# Designing a minibinder for a MarR family regulator

The target was a DNA-binding MarR family transcriptional regulator from Microbacterium.

Target sequence: MPSADAQRSAFASLLQELHDATMQAGFVTARRMNLSTTDAAAIEHIALAADPIGPAELSVRLGVTRSSATEIIDRLVRSGHIQRRRDEADGRRFRLVPTDEARELVAVELAPLERRIDEIGTAFTAQQQRVITEFLEAVATAHREFAIDGKPER

Starting binder sequence: GKISEEELEILVKIFDSIELFLFEEAKRRKKEGKITKEDFRKILSLLQQLAILVSEFQSSGDKKKQEILVKIVQVIDQIISILSQ

This is the structural model for those sequences.
């Protein structure tokens, strides 16, 4: 059996390589979209979000200031990639939704990768897919909690 | 020091072009074995920083733009330094 250090290194190394590959894919898709890396990342976050996100969450996901997120949003609205929609639950907030142009752009540039990932998943049984899903969700949760716990409470 | 809207747009396009060139060069050198995986990872992180700085450059006032420009140049220099080792 590998030592505890070897096993820990293997998981960390794989997650680092996945992160690097994901970043590389992002630069490639931005180039193919003919957009800046930040604008392309914004469209991807908005188009692929399970629930519509607002400007505050977008700024956090992009790692930019609130004023920078506002400028990105304004630019993407002007270019016809996103729209503001009033939040039905709270009319003082708005959510960001992709336009048909942005949906098509994301579908064309990201769909081959998504199809490949789906294809990879079909090599696993339903039980195996559940285990993989649980692991990935647990790792994602650990990262979010680390980011919260690593900052002063005040 | 004031930058017109037209000059700003040109500068941002130049920075975006530099970003793309450095990314493609880093990919090429990694494929050719001239830089390590670790160096390539450092370059990807720096390119992400560059993209954020360029976005903030566009959105900030004139005084802040000068500070951000210095940081942009420093990040580009760091990438070139890794590529040139």
């Amino acid at each position: 059996m590998p030592s505890a250090d070897a096993q820990r290194s293997a998981f960390a190394s794989l997650l680092q390589e996945l992160h690097d590959a994901t970043m590389q894919a992002g630069f490639v898709t931005a180039r193919r979209m003919n957009l800046s890396t930040t604008d392309a990342a914004a469209i991807e976050h908005i188009a692929l979000a399970a629930d519509p996100i607002g400007p505050a969450e977008l700024s956090v996901r992009l790692g930019v200031t609130r004023s920078s997120a506002t400028e990105i949003i304004d630019r993407l609205v002007r270019s016809g990639h996103i729209q503001r929609r009033r939040d039905e639950a709270d009319g003082r907030r708005f959510r960001l939704v992709p336009t048909d142009e942005a949906r098509e752009l994301v579908a064309v540039e990201l769909a081959p990768l998504e199809r490949r990932i789906d294809e990879i998943g079909t090599a696993f049984t339903a039980q195996q897919q559940r285990v993989i899903t649980e692991f990935l969700e647990a790792v994602a949760t650990a990262h979010r909690e680390f980011a919260i716990d690593g900052k002063p409470e005040r | 020091g004031k930058i017109s809207e037209e000059e700003l747009e040109i500068l941002v396009k130049i920075f975006d072009s530099i970003e793309l060139f450095l990314f493609e060069e880093a990919k090429r050198r990694k494929k050719e074995g001239k830089i390590t995986k670790e160096d390539f990872r450092k370059i990807l992180s720096l390119l992400q920083q560059l993209a954020i700085l360029v976005s903030e450059f566009q959105s900030s006032g004139d005084k802040k733009k000068q500070e951000i420009l210095v940081k942009i140049v420093q990040v580009i220099d760091q990438i070139i330094s890794i590529l040139s080792q």

All structures and binding outcomes here were predicted from models of the binder–target complex, not measured.

## 1. E24A

E24A came out behind in the prediction. E24, on the binder's first helix, had formed a salt bridge with target R31. Alanine cannot supply that charge, which may explain why the candidate had no reliable pose.

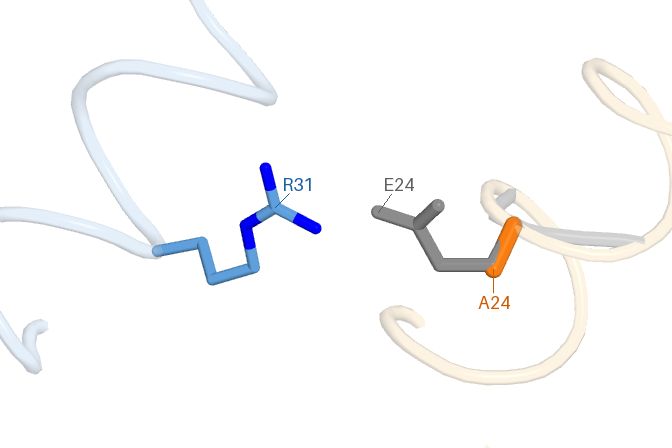
E24A overlaid on the parent's pose near target R31, with the old side chain gray, the new one orange and the target blue. Each close-up shows one of several predicted models, with close polar atoms joined by dashes; the text counts only contacts that most of the models share.

## 2. L47E

With L47E, predicted affinity fell sharply. L47, on the binder's second helix, had rested against target F27. The candidate could not be placed confidently, but a carboxylate is probably a poor replacement for a hydrocarbon beside that aromatic ring.

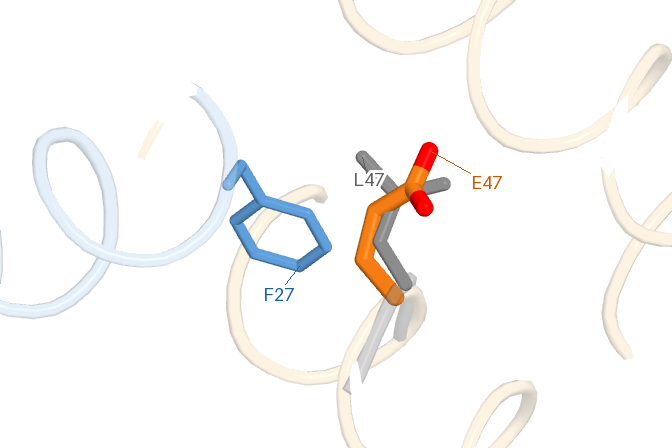
L47E overlaid on the parent's pose, with target F27.

## 3. I52L+S55A

I52L+S55A left predicted affinity about level, and the parent sequence stayed. On helix 2, I52 had packed against target V64 and S55 against target T38. Their replacements only grazed these residues, while binder S59 gained packing with target S67 and S68, perhaps compensating.

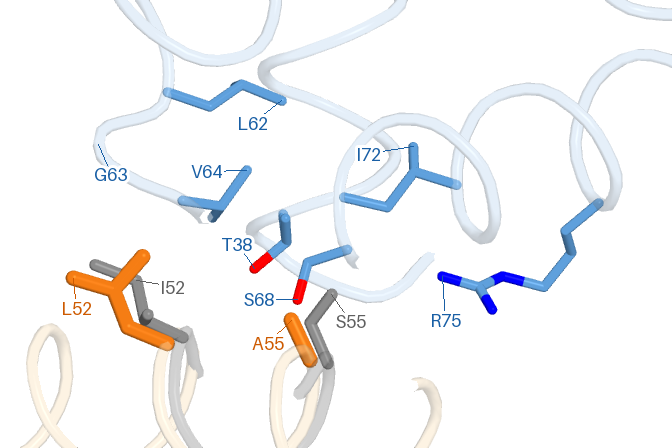
I52L+S55A with target T38, L62, G63, V64, S68, I72 and R75.

## 4. A51I+E56D

A51I+E56D was predicted to diminish binding. Binder A51 had sat against target T37, with a backbone hydrogen bond to T38, while binder E56 lightly touched target V64, T65 and S68. No dependable pose emerged. Isoleucine may have crowded a close approach, or aspartate may have lacked reach.

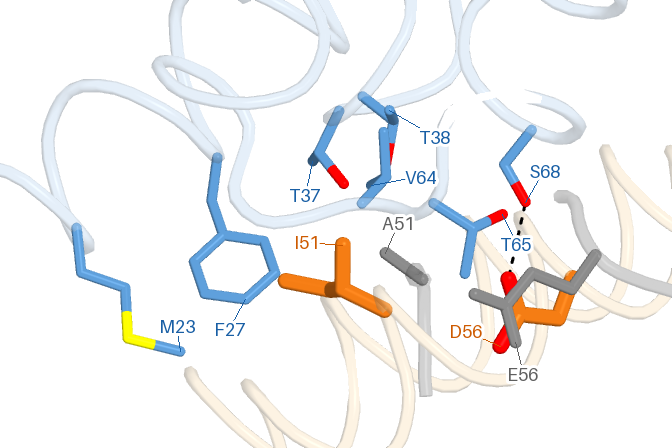
A51I+E56D with target M23, F27, T37, T38, V64, T65 and S68.

## 5. E19D+L20T

E19D+L20T was expected to be a much weaker binder. On helix 1, E19 had packed against target F27 and hydrogen-bonded to T37, and L20 had leaned on target R31. Both replacements were shorter and may have fallen short of these partners, though the candidate's placement was uncertain.

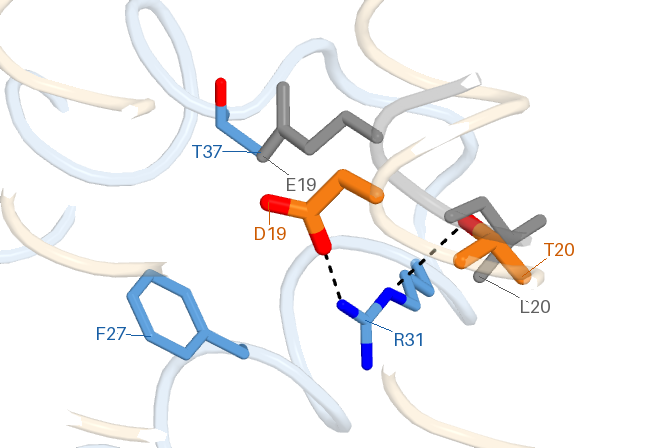
E19D+L20T with target F27, R31 and T37.

## 6. D16E+S55M

D16E+S55M came out far behind in the prediction. Binder D16 had only brushed target S36, whereas binder S55 had packed against target T38. A long, nonpolar methionine might fit poorly there, but the model found no convincing pose, and D16E could also have contributed.

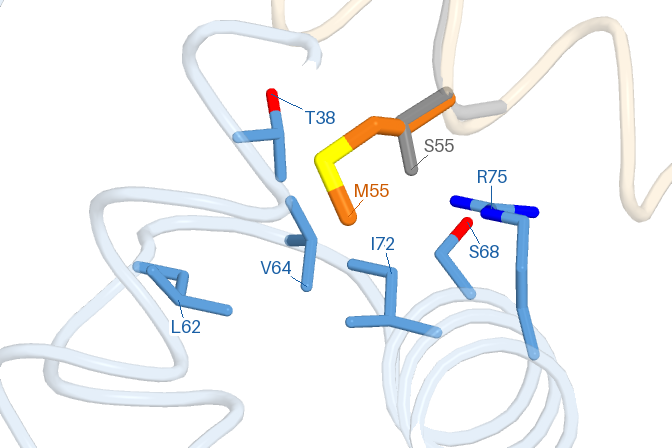
S55M overlaid on the parent's pose, with target T38, L62, V64, S68, I72 and R75.

## 7. S45N+S59A

Predicted affinity rose with S45N+S59A, which became the parent sequence. Binder position 45 remained marginal, near target M23. Binder S59 had hydrogen-bonded to target S68 and packed against E71; alanine simply packed against S68. Meanwhile, binder E56 gained hydrogen bonds to target T65 and S68. Removing the hydroxyl may have let E56 take over, although neither substitution was tested alone.

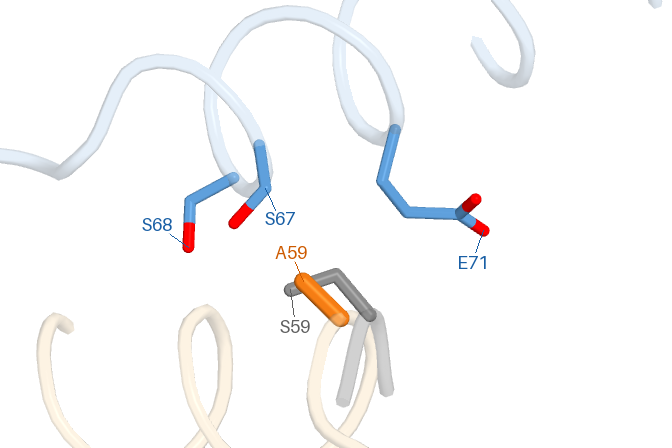
S59A with target S67, S68 and E71.

## 8. D16Q+F40Q

D16Q+F40Q was expected to be a weaker binder. Binder position 16 still just skimmed target S36. F40, on helix 2, had packed against target Q24, which glutamine hardly reached. Binder L44 also lost packing with target D20 and F27, and binder A51 with T37, suggesting that the ring had helped seat the helix.

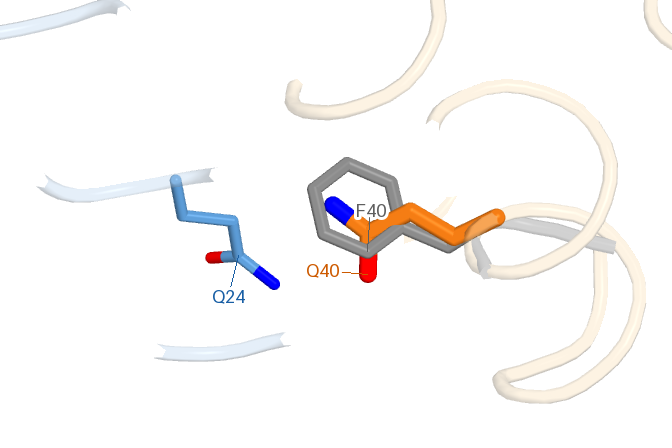
F40Q with target Q24.

## 9. L44Q+A59M

L44Q+A59M was predicted to diminish binding greatly, and gave no trustworthy pose. Binder L44 had lain against target D20, M23 and F27, and binder A59 against target S68. Glutamine put a polar amide on a largely hydrophobic patch, while methionine added bulk where a methyl group had sufficed. Either could have been costly.

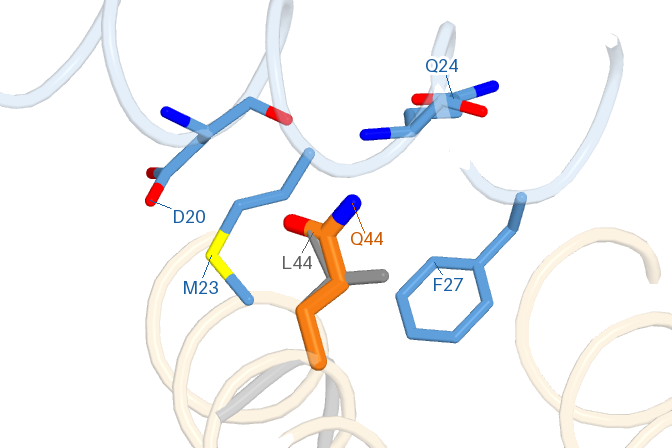
L44Q overlaid on the parent's pose, with target D20, M23, Q24 and F27.

## 10. E24S

Predicted affinity fell steeply with E24S, and the pose became uncertain. In this parent, binder E24 made only slight contact with target R31, so direct contacts did not explain the size of the loss. Since alanine had also fared poorly, the negative charge near R31 may have mattered even without a close salt bridge.

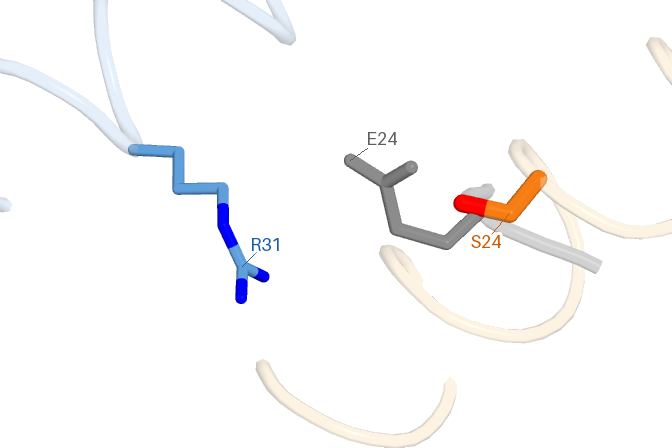
E24S with target R31.

## 11. L20F

L20F was predicted to boost binding and was carried forward. Like leucine, the binder's new phenylalanine packed against target R31. Elsewhere, binder A51 lost packing with target T37, and binder E56 lost hydrogen bonding to T65. The contacts alone did not account for the gain, but an aromatic face plausibly suits arginine, offering broad packing and possible cation–π attraction.

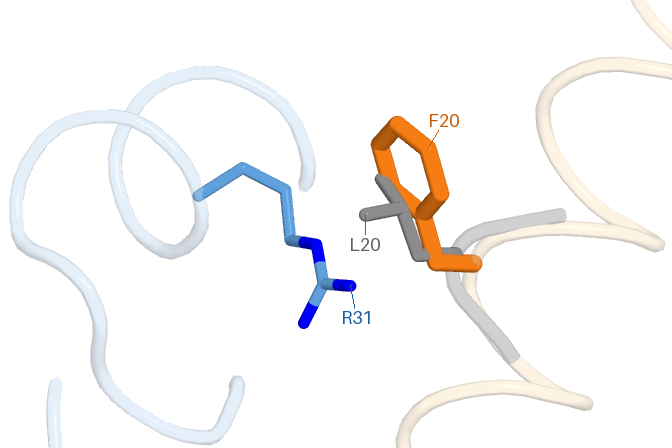
L20F with target R31.

## 12. R41D+I52T

R41D+I52T was expected to be a far weaker binder, and its position on the target was unresolved. On helix 2, R41 had packed against target Q16 and D20, and I52 against target V64. Aspartate probably faced repulsion from D20, while threonine offered V64 less hydrophobic surface. Their effects could not be separated.

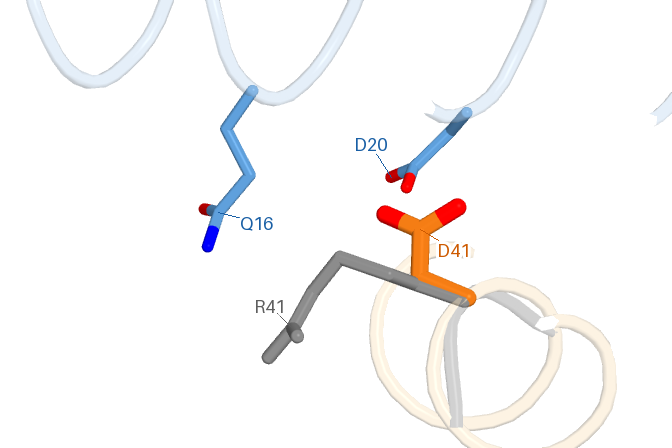
R41D overlaid on the parent's pose, with target Q16 and D20.

## 13. F20R+F40L

F20R+F40L came out behind in the prediction. Binder R20 gave up phenylalanine's packing on target R31, perhaps through charge repulsion, and merely grazed target L35. Binder L40 kept only faint contact with target Q24, where F40 had packed. Binder E56 regained hydrogen bonding to target T65, apparently too little to offset losing both rings.

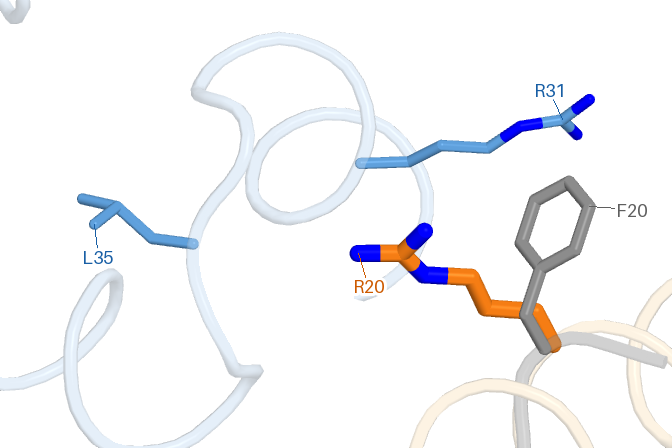
F20R with target R31 and L35.

## 14. E56H+Q58I

With E56H+Q58I, predicted affinity fell markedly, and no reliable pose remained. Late in helix 2, E56 had lightly touched target T65 and S68, and Q58 had lightly touched target E71 and R75. Such slight contacts explained little, though this polar surface may favor the original acid and amide.

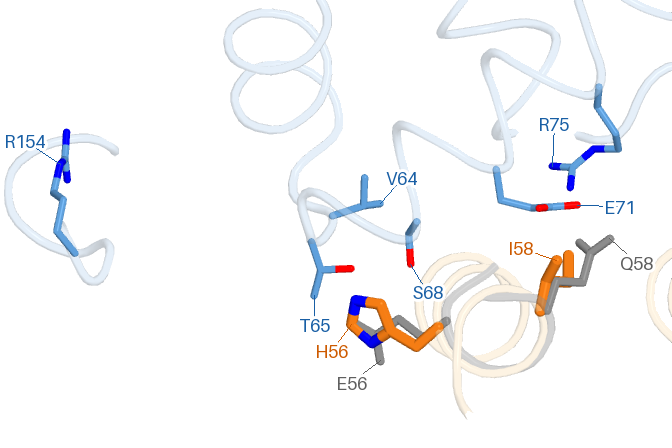
E56H+Q58I with target V64, T65, S68, E71, R75 and R154.

## 15. Q48H+A59E

Q48H+A59E came out well behind in the prediction. Binder H48 packed against target M23, as glutamine had. Binder E59 kept alanine's packing on target S67 and S68, and added a hydrogen bond to S67 and packing against E71. Added contacts need not help: this one brought like charges together, a possible cause of the loss, although Q48H may have shared the blame.

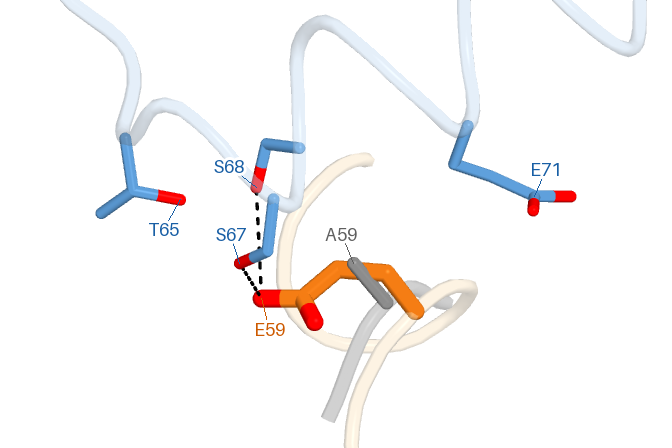
A59E with target T65, S67, S68 and E71.

## 16. K27L+S55N

K27L+S55N came out ahead in the prediction and became the parent sequence. Binder position 27 only skimmed target Q24 before and after. By then, binder S55 had just light contact with target T38, S68 and I72. Asparagine hydrogen-bonded to T38 and R75 and packed against T38 and I72. Binder F20 also gained packing with target F27, and binder Q58 with E71. The amide, able to donate and accept hydrogen bonds, was the likelier contributor, but was not isolated.

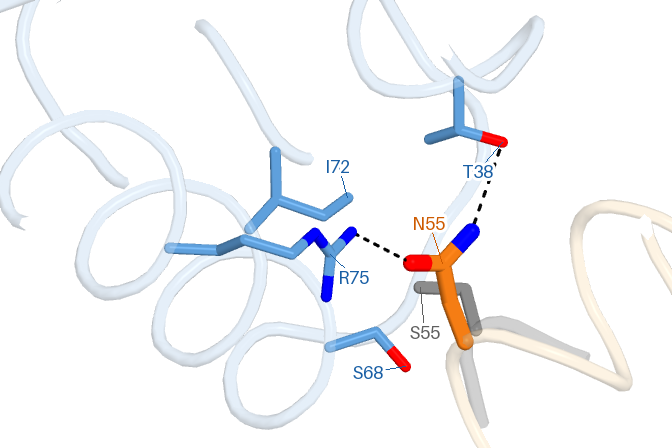
S55N with target T38, S68, I72 and R75.

## 17. L27T+R41H

Predicted affinity rose with L27T+R41H, and both substitutions were kept. Binder position 27 remained peripheral to target Q24. Binder R41 had packed against target Q16 and D20, with a salt bridge to D20 in this parent. Histidine kept the packing and hydrogen-bonded to both, while binder E38 gained a hydrogen bond to Q16. A compact polar ring may suit this site better than a flexible arginine, though L27T could have contributed.

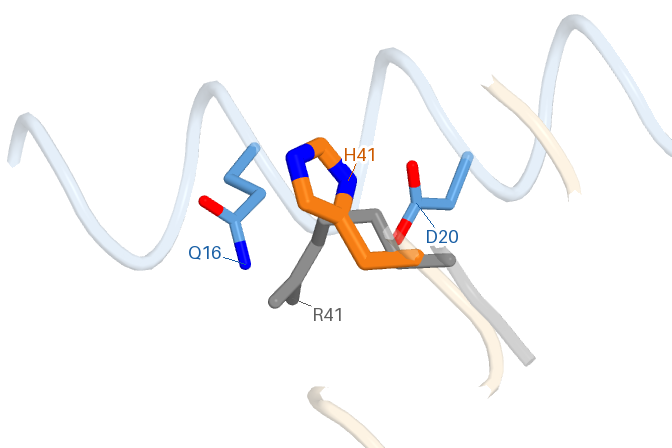
R41H with target Q16 and D20.

## The final design and what the target wants

The last candidate was the best overall. It differed from the start by L20F+K27T+R41H+S45N+S55N+S59A, had a confidently modeled interface, and was expected to be a much stronger binder.

Final binder sequence: GKISEEELEILVKIFDSIEFFLFEEATRRKKEGKITKEDFHKILNLLQQLAILVNEFQASGDKKKQEILVKIVQVIDQIISILSQ

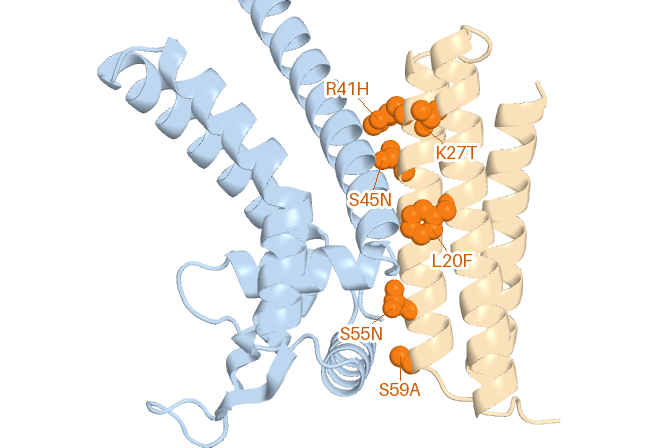
The final complex, with the target pale blue, the binder pale orange and side chains that differ from the start as orange spheres.

The predictions favored hydrophobic side chains along target M23, Q24, F27 and R31. Binder F20 covered F27, A30, R31 and T37; binder F23 and F40 met Q24; and binder L44 and L47 met M23 and F27, respectively. Further along, binder I52 packed against target V64, where leucine also appeared tolerable.

Around this core, the models favored well-matched polar groups: binder H41 for target Q16 and D20, N55 for target T38 and R75, and E19 for target T37. Binder K37, E38, Q48 and Q58 added contacts with target E17, Q16, M23 and R75, respectively. Glutamate was preferred at binder position 24 despite its limited contact, and a small alanine suited position 59.

The clearest things to avoid, each predicted from a single substitution, were an acid at binder position 47 and a small neutral residue at 24. Paired substitutions argued more tentatively against like charges facing target D20, R31 or E71, against giving up the binder's F40 or L44, against shortening its E19 or replacing E56, and against bulky side chains at binder positions 51, 55 and 59.